Fitting an antibody to an O-methyltransferase family protein

A glutamate projects from a helix of the target, an O-methyltransferase family protein, carrying a negative charge beside a hydrophobic patch of valine and phenylalanine. The binder is an antibody Fv. Every structure and outcome here comes from computer prediction, with nothing measured in a lab.

Target sequence: MDDLNKKYLIDLHQHQNSSIEVLREFAEVNEVPIVDRLTLDLIKQLIRMNNVKNILEIGTAIGYSSMQFASISDDIHVTTIERNETMIQYAKQNLATYHFENQVRIIEVML

Starting antibody: VH: EVQLQQSGPVLVKPGASVKISCKASGYTFTKFAMHWVRQSNGKSLEWIGRIDPEIDETSYKHNFKDKASLTVDKSSSTAYMELHSLTSEDSAVYYCARGLLGYWGQGTTLTVSS VL: QAVVTQESALTTSPGETVTLTCRSSTGAVKLTNLANWVQEKPDHLFTGLIAGTTNRMPGVPARFSGSLIGDKAALTITGAQTEDEAIYFCALYLDLEFVFGGGTKLTVL

A model of the two together, with the target as the first chain:
């Protein structure tokens, strides 16, 4: 499958996962840091092209990017680190709601 | 200052279509989704749907999927809702509201009358 | 079909604390249901108060706060004022749709 066809399929898959896009709306309204769409799409494309299976993410926030990365394939595992207790609460509930608990693990850092 | 300016009141006959506009100002139009809501007989609110202007992605309440069509024009920072096959039951005040219902337009009264 | 339930009416007095609630027929309200609170004043003036359960919109007085209390979303007005007399709607994100409650008429006497 050439890169143009791969990009088309990635874009279609991302659209089909639009249920989590309300989280982007939440983040924009409430000024929670969230990866922009072009950066997200580029990273997802690199994950797919390099057959990445294990991801470490610094800064979980509400879990949006963690779940976007995990959504590429069932065999991808994301370890993500967060210190903000409110963000951790949001992320845990999002992982449960969108069924990513088996792929995404949050490391809570307490100060 | 965030402002949402809607098009004026509309009177149409049953079976017609109408297009209601919502012109946004005071913010970056593509950063926030636009929601559409109606209020019938000055009572409860019904969520109709939303559109993400950055990617033209829409979602609709299930009973509005065949009734409403949401679009945007990024160059004019304007959201549109087209309502199809109108009946008297569609008579209501229609509102646009930005991202998580935080900022509201002034409303557009739609009257469907024979 | 998800149903969102609010008190139909509440009465309070200036200076009192009053709490409005928002319940889902589908289960306990969670942070991911993005409870939004909107105020309707006379002449169809709608103002967003709380966006996403707890987050107060810019310019909204500090006496308004959003939270989860038990299985419900809640809007608390600490030190109600006469201008707070209004209809208050909540909306919950349920099954990829926003669902409004029926609204609570708050009277301040």

Antibody residues carry H: or L: for the heavy or light chain and are numbered sequentially along each, while target residues have no prefix. At the start, H:Arg50 and H:His35 meet that glutamate, Glu25. Each trial mutates the baseline, the best design so far.

What does H:E57L + L:T32P + L:Y93H do? H:Glu57 grazes Glu21, L:Thr32 lies against Gln93 and Asn94 and hydrogen-bonds to Thr97, and L:Tyr93 rests on Val22. The modelled interface deteriorates sharply, leaving no reliable pose. Histidine may be too polar for Val22, though any of the mutations could be responsible.

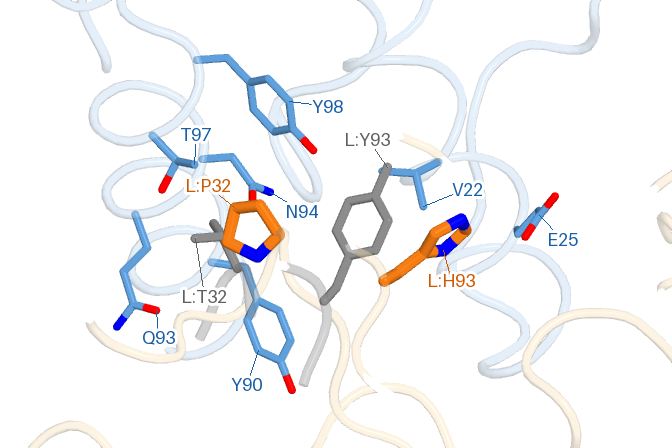
L:T32P + L:Y93H near Val22 and Thr97, with old side chains gray, new ones orange and target residues blue. In every panel, a dashed line is a polar contact in that particular model; the discussion ignores those that don't recur across predictions.

How about L:L31F + L:L34G + L:Y93R? L:Leu31 contacts Gln89, Tyr90 and Gln93, L:Leu34 covers Val22 and Phe26, and L:Tyr93 also meets Val22. This is expected to be a much weaker binder, and it cannot be placed confidently. Glycine and arginine probably leave the hydrophobic patch poorly covered.

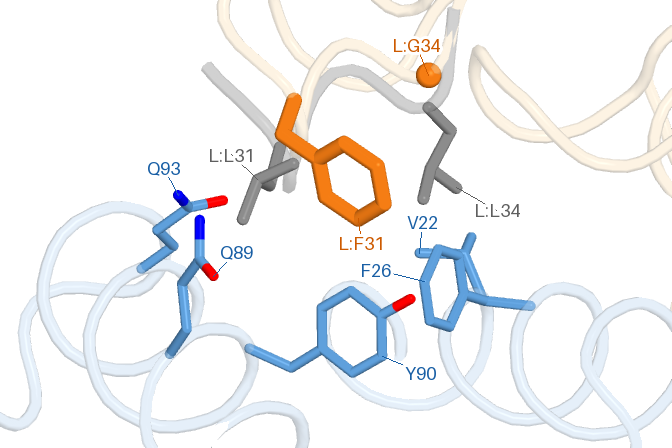
L:L31F + L:L34G near Val22, Phe26 and Tyr90.

And H:G99A + L:T32P + L:Y93F? H:Gly99 brushes Glu25 and Val29, L:Thr32 bonds to Thr97, and L:Tyr93 sits on Val22. The modelled interface improves greatly, and this becomes the baseline. Alanine fits against Glu25, proline against Gln93, Asn94 and Thr97, and phenylalanine against Val22. Snug nonpolar contact may explain the gain, and proline alone now seems an unlikely cause of the first trial's loss.

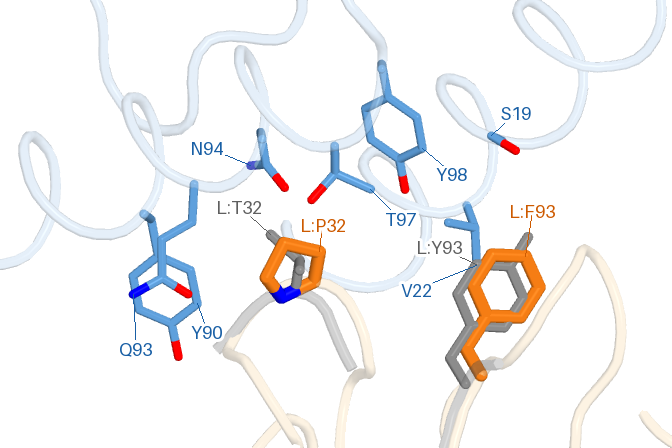
L:T32P + L:Y93F near Val22, Gln93 and Thr97.

What follows from L:L31N + L:P32Y + L:N55M? The leucine and proline flank Gln93, and L:Asn55 hydrogen-bonds to Asn30. A far weaker binder is expected, with no dependable pose. Lost leucine packing, crowding by tyrosine or the missing hydrogen bond could each contribute.

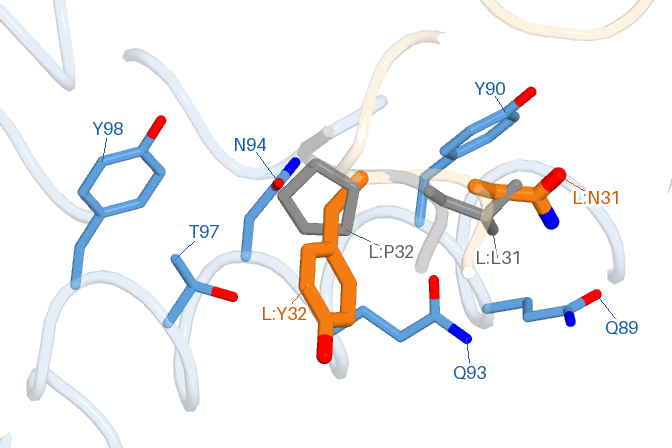
L:L31N + L:P32Y near Tyr90, Gln93 and Thr97.

How does H:R50Y + H:L100I + L:F98V fare? H:Arg50 forms a salt bridge with Glu25, and L:Phe98 touches Val22. H:Leu100 nestles among Glu25, Phe26 and Val29, its backbone hydrogen-bonded to Glu25. The modelled interface deteriorates severely and the pose becomes uncertain, perhaps because Glu25 loses its countercharge while nearby packing changes shape.

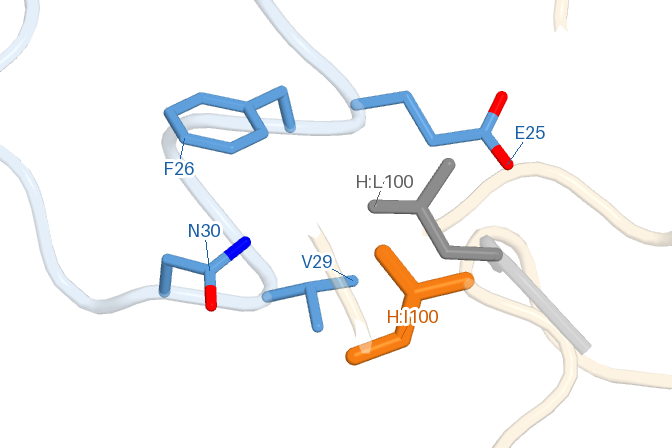
H:L100I laid onto the baseline pose beside Glu25, Phe26 and Val29.

What of H:L100D + L:T53Y + L:N55E? H:Leu100 adjoins Glu25 and Phe26, L:Thr53 has no lasting contact, and L:Asn55 bonds to Asn30. The variant is expected to be a much weaker binder and finds no convincing placement. Aspartate would put a like charge beside Glu25, a plausible cause.

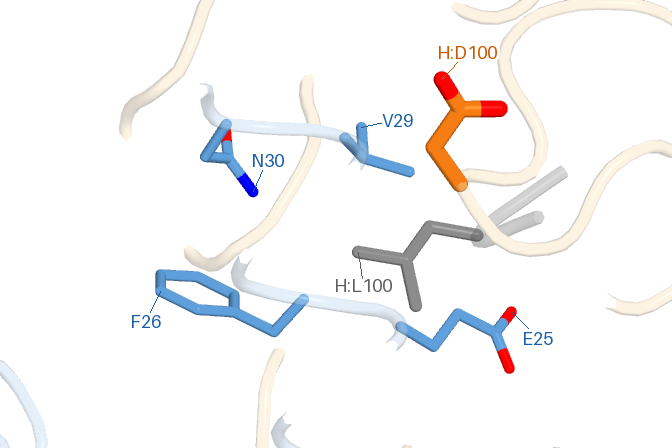
H:L100D superimposed on the baseline pose near Glu25 and Phe26.

What happens with L:L34F + L:N55F, where the leucine covers Val22 and Phe26 and the asparagine bonds to Asn30? The modelled interface deteriorates. L:Phe34 adds Leu23, and L:Phe55 touches Phe26, Asn30 and Tyr90. The extra packing may not repay the lost hydrogen bond.

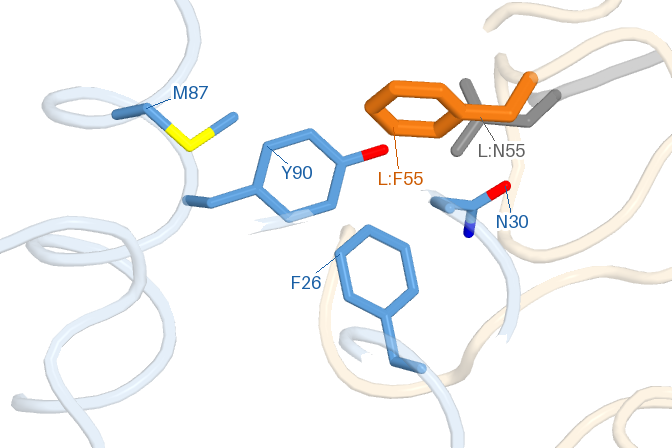
L:N55F among Phe26, Asn30 and Tyr90.

Where does H:F32R + L:K30S + L:L34Y lead? H:Phe32 leans on Glu28 and Val29, L:Lys30 skims Gln93, and L:Leu34 covers Val22 and Phe26. A much weaker binder is predicted. Arginine bonds to the Glu28 backbone, serine grazes Thr97 and tyrosine adds Leu23. However, H:Lys31 leaves Glu28, and Glu25 loses its H:His35 packing and H:Leu100 backbone bond, suggesting a less well seated heavy chain.

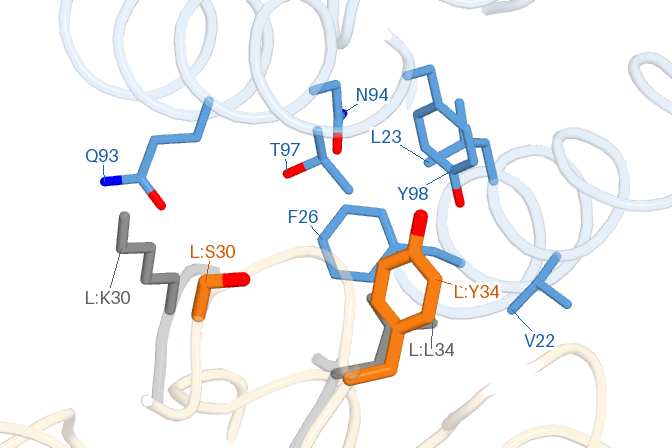
L:K30S + L:L34Y near Leu23, Phe26 and Thr97.

What about H:D52R + L:T54Q? H:Asp52 pairs with Arg37 but lies near the like-charged Glu21, and L:Thr54 just reaches Tyr90. This is expected to be a weaker binder. Glutamine bonds to Tyr90 and arginine bridges to Glu28, but the arginine also sits near Arg24 and Arg37. That repulsion, with contacts lost elsewhere, probably outweighs the gains.

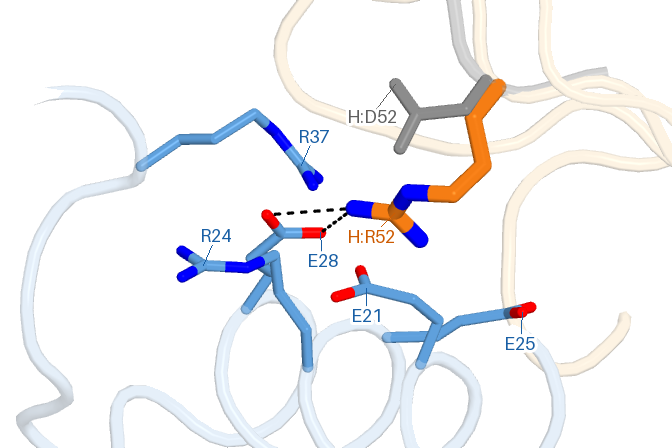
H:D52R amid Arg24, Glu28 and Arg37.

How would H:R50N + H:L100R + L:K30H do? The heavy-chain residues both hold Glu25, while L:Lys30 skims Gln93. The modelled interface deteriorates greatly, with no trustworthy pose. The new arginine apparently cannot make up for the original salt bridge and the leucine's packing.

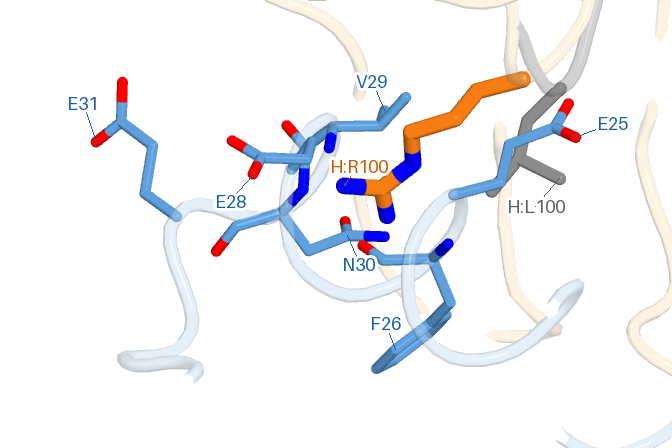
H:L100R overlaid on the baseline pose near Glu25, Phe26 and Glu28.

And L:L34F + L:T53D + L:N55L? L:Leu34 meets Val22 and Phe26, L:Thr53 has no steady partner, and L:Asn55 bonds to Asn30. The result is expected to be a far weaker binder. Phenylalanine again adds Leu23, aspartate finds no partner, and leucine touches Val29 and Asn30. Asn30 loses its bonds to both L:Asn55 and the L:Ala51 backbone, hinting that it prefers polar company.

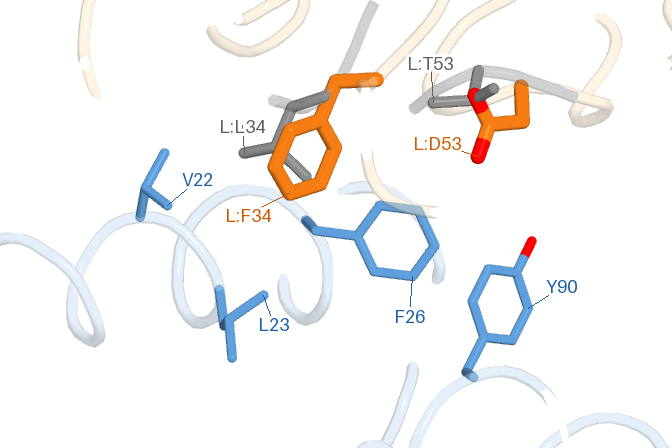
L:L34F + L:T53D with Leu23, Phe26 and Tyr90.

What comes of H:E54Y + H:A99V + H:L100H? H:Glu54 bridges to Arg37, and the alanine and leucine press against Glu25. The modelled interface deteriorates badly, and no clear pose emerges. A lost salt bridge and crowding around Glu25 are both possible reasons.

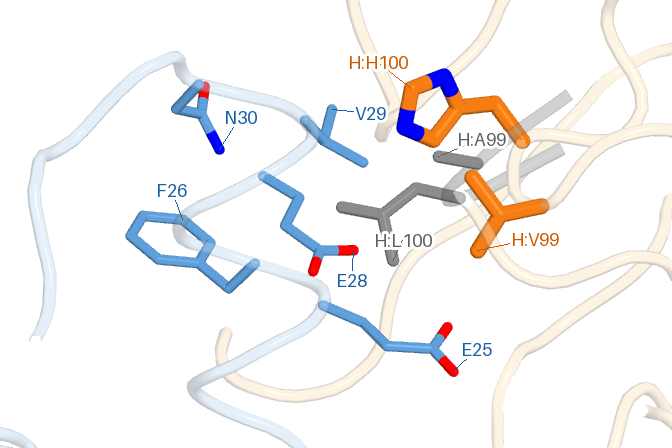
H:A99V + H:L100H beside Glu25, Phe26 and Val29.

How does L:K30T + L:F98W turn out, given that the lysine skims Gln93 and the phenylalanine rests on Val22? It is expected to be a stronger binder and becomes the baseline. Threonine brushes Gln93 and Thr97, and tryptophan stays on Val22, perhaps covering it better. The contacts do not fully explain the gain, since H:His35 packing and the H:Leu100 and L:Asn55 hydrogen bonds disappear.

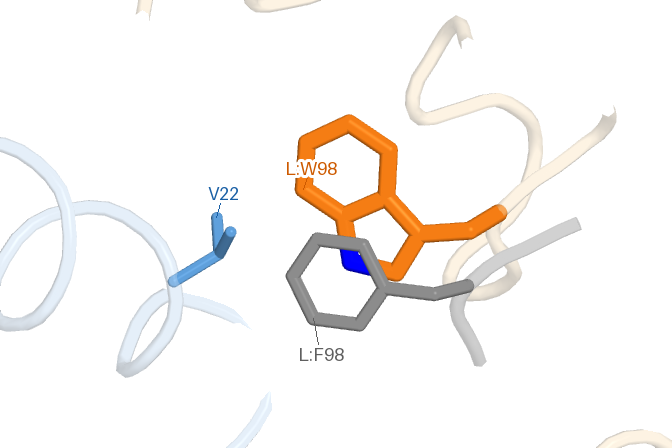
L:F98W beside Val22.

What does H:L100P + L:L31F + L:G52S bring? H:Leu100 touches Glu25, Phe26 and Val29, L:Leu31 lies along Gln89, Tyr90 and Gln93, and L:Gly52 grazes Phe26 and Tyr90. The modelled interface deteriorates steeply, leaving the placement unresolved. Proline may distort its loop, and the larger light-chain residues may not fit.

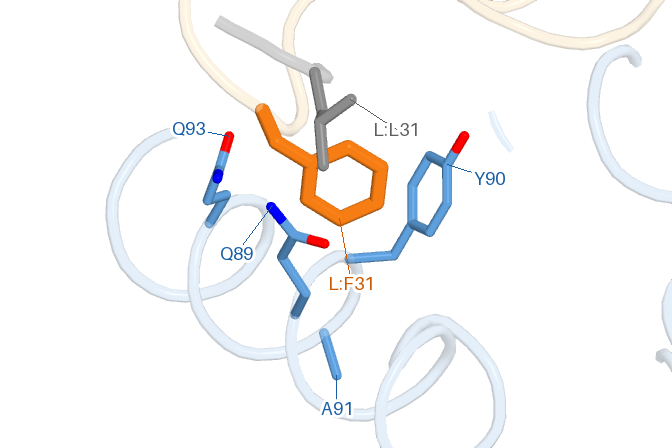
L:L31F laid onto the baseline pose near Gln89, Tyr90 and Gln93.

What about H:F32Y + H:L100H + L:G52Y? H:Phe32 and H:Leu100 share Val29, and L:Gly52 lies at the edge of Phe26. A much weaker binder is expected, again without a credible pose. Histidine may replace leucine poorly, and tyrosine may lack room where glycine stood.

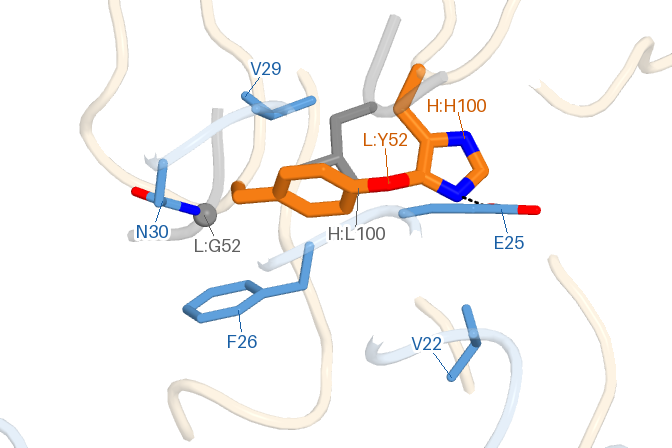
H:L100H + L:G52Y near Glu25, Phe26 and Val29.

How does H:A33D + H:R50Y fare, with the alanine touching Glu25 and the arginine balancing its charge? The modelled interface deteriorates sharply. Aspartate presses against Glu25, while tyrosine makes no lasting contact. Attraction has turned into repulsion, the likely reason.

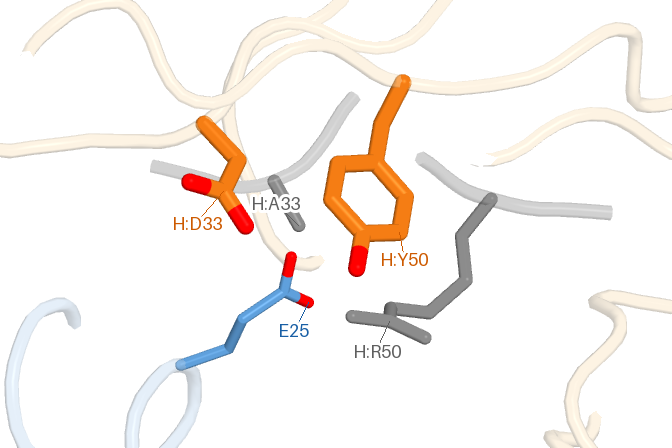
H:A33D + H:R50Y around Glu25.

And H:A99G + L:L31I? The alanine fits against Glu25, and the leucine against Gln89, Tyr90 and Gln93. This is expected to be a much weaker binder. Glycine only grazes Glu25 and Val29, isoleucine misses Gln89, and L:Trp98 loses Val22. These packing losses seem to outweigh a new H:Lys31 salt bridge to Glu28 and the restored H:Leu100 backbone bond.

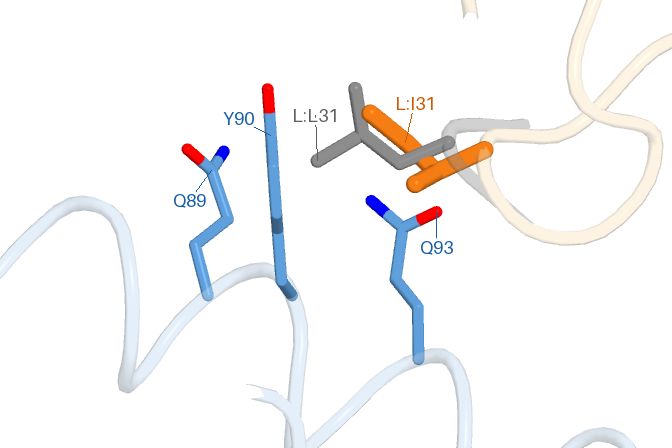
L:L31I beside Gln89, Tyr90 and Gln93.

What happens with H:E57L + L:L34F + L:T54E? H:Glu57 brushes Ser18 and Glu21, L:Leu34 covers Val22 and Phe26, and L:Thr54 skims Tyr90. The modelled interface improves, and the mutations are kept. Leucine settles on Gln14, Ser18 and Glu21, phenylalanine adds Leu23 and Tyr90, and glutamate has no steady partner. Glu25 regains its H:His35 packing and H:Leu100 backbone bond. Broader packing and removing an acid near Glu21 may both help, and the earlier losses with L:L34F may reflect its companion mutations.

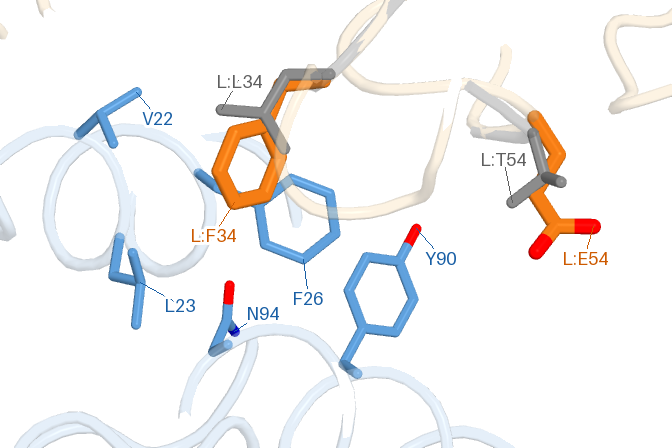
L:L34F + L:T54E with Val22, Leu23, Phe26 and Tyr90.

The best design overall carries H:E57L + H:G99A + L:K30T + L:T32P + L:L34F + L:T54E + L:Y93F + L:F98W and is expected to be a much stronger binder than the start, with a confidently modelled interface.

Final antibody: VH: EVQLQQSGPVLVKPGASVKISCKASGYTFTKFAMHWVRQSNGKSLEWIGRIDPEIDLTSYKHNFKDKASLTVDKSSSTAYMELHSLTSEDSAVYYCARALLGYWGQGTTLTVSS VL: QAVVTQESALTTSPGETVTLTCRSSTGAVTLPNFANWVQEKPDHLFTGLIAGTENRMPGVPARFSGSLIGDKAALTITGAQTEDEAIYFCALFLDLEWVFGGGTKLTVL

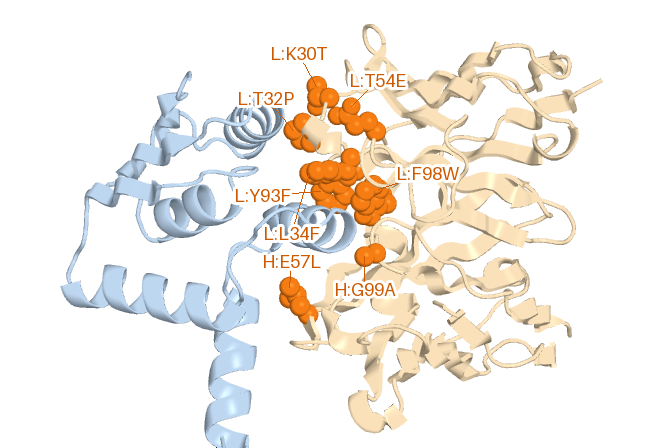
The final complex, with the target pale blue, the antibody pale orange and mutated side chains as orange spheres.

Because mutations always come in groups, preferences at single positions are inferences. Around Glu25, the predictions favor a positive charge from H:Arg50, a hydrogen bond from H:His35 and compact packing from H:Ala99 and H:Leu100. Every variant replacing that leucine loses its pose. Arg37 suits the acids H:Asp52 and H:Glu54, while the uncharged H:Leu57 suits the surface beside Glu21.

On the light chain, the predictions favor hydrophobic rings around Val22, supplied by L:Phe34, L:Phe93 and L:Trp98, with L:Phe34 also covering Leu23 and Phe26. They favor the close nonpolar fit of L:Leu31 and L:Pro32 along the Gln93 helix, and the small polar L:Asn55 at Asn30. They disfavor acids beside Glu25, positive charge near Arg24 and Arg37, charged or undersized residues over the hydrophobic patch, and hydrophobic replacements facing Asn30.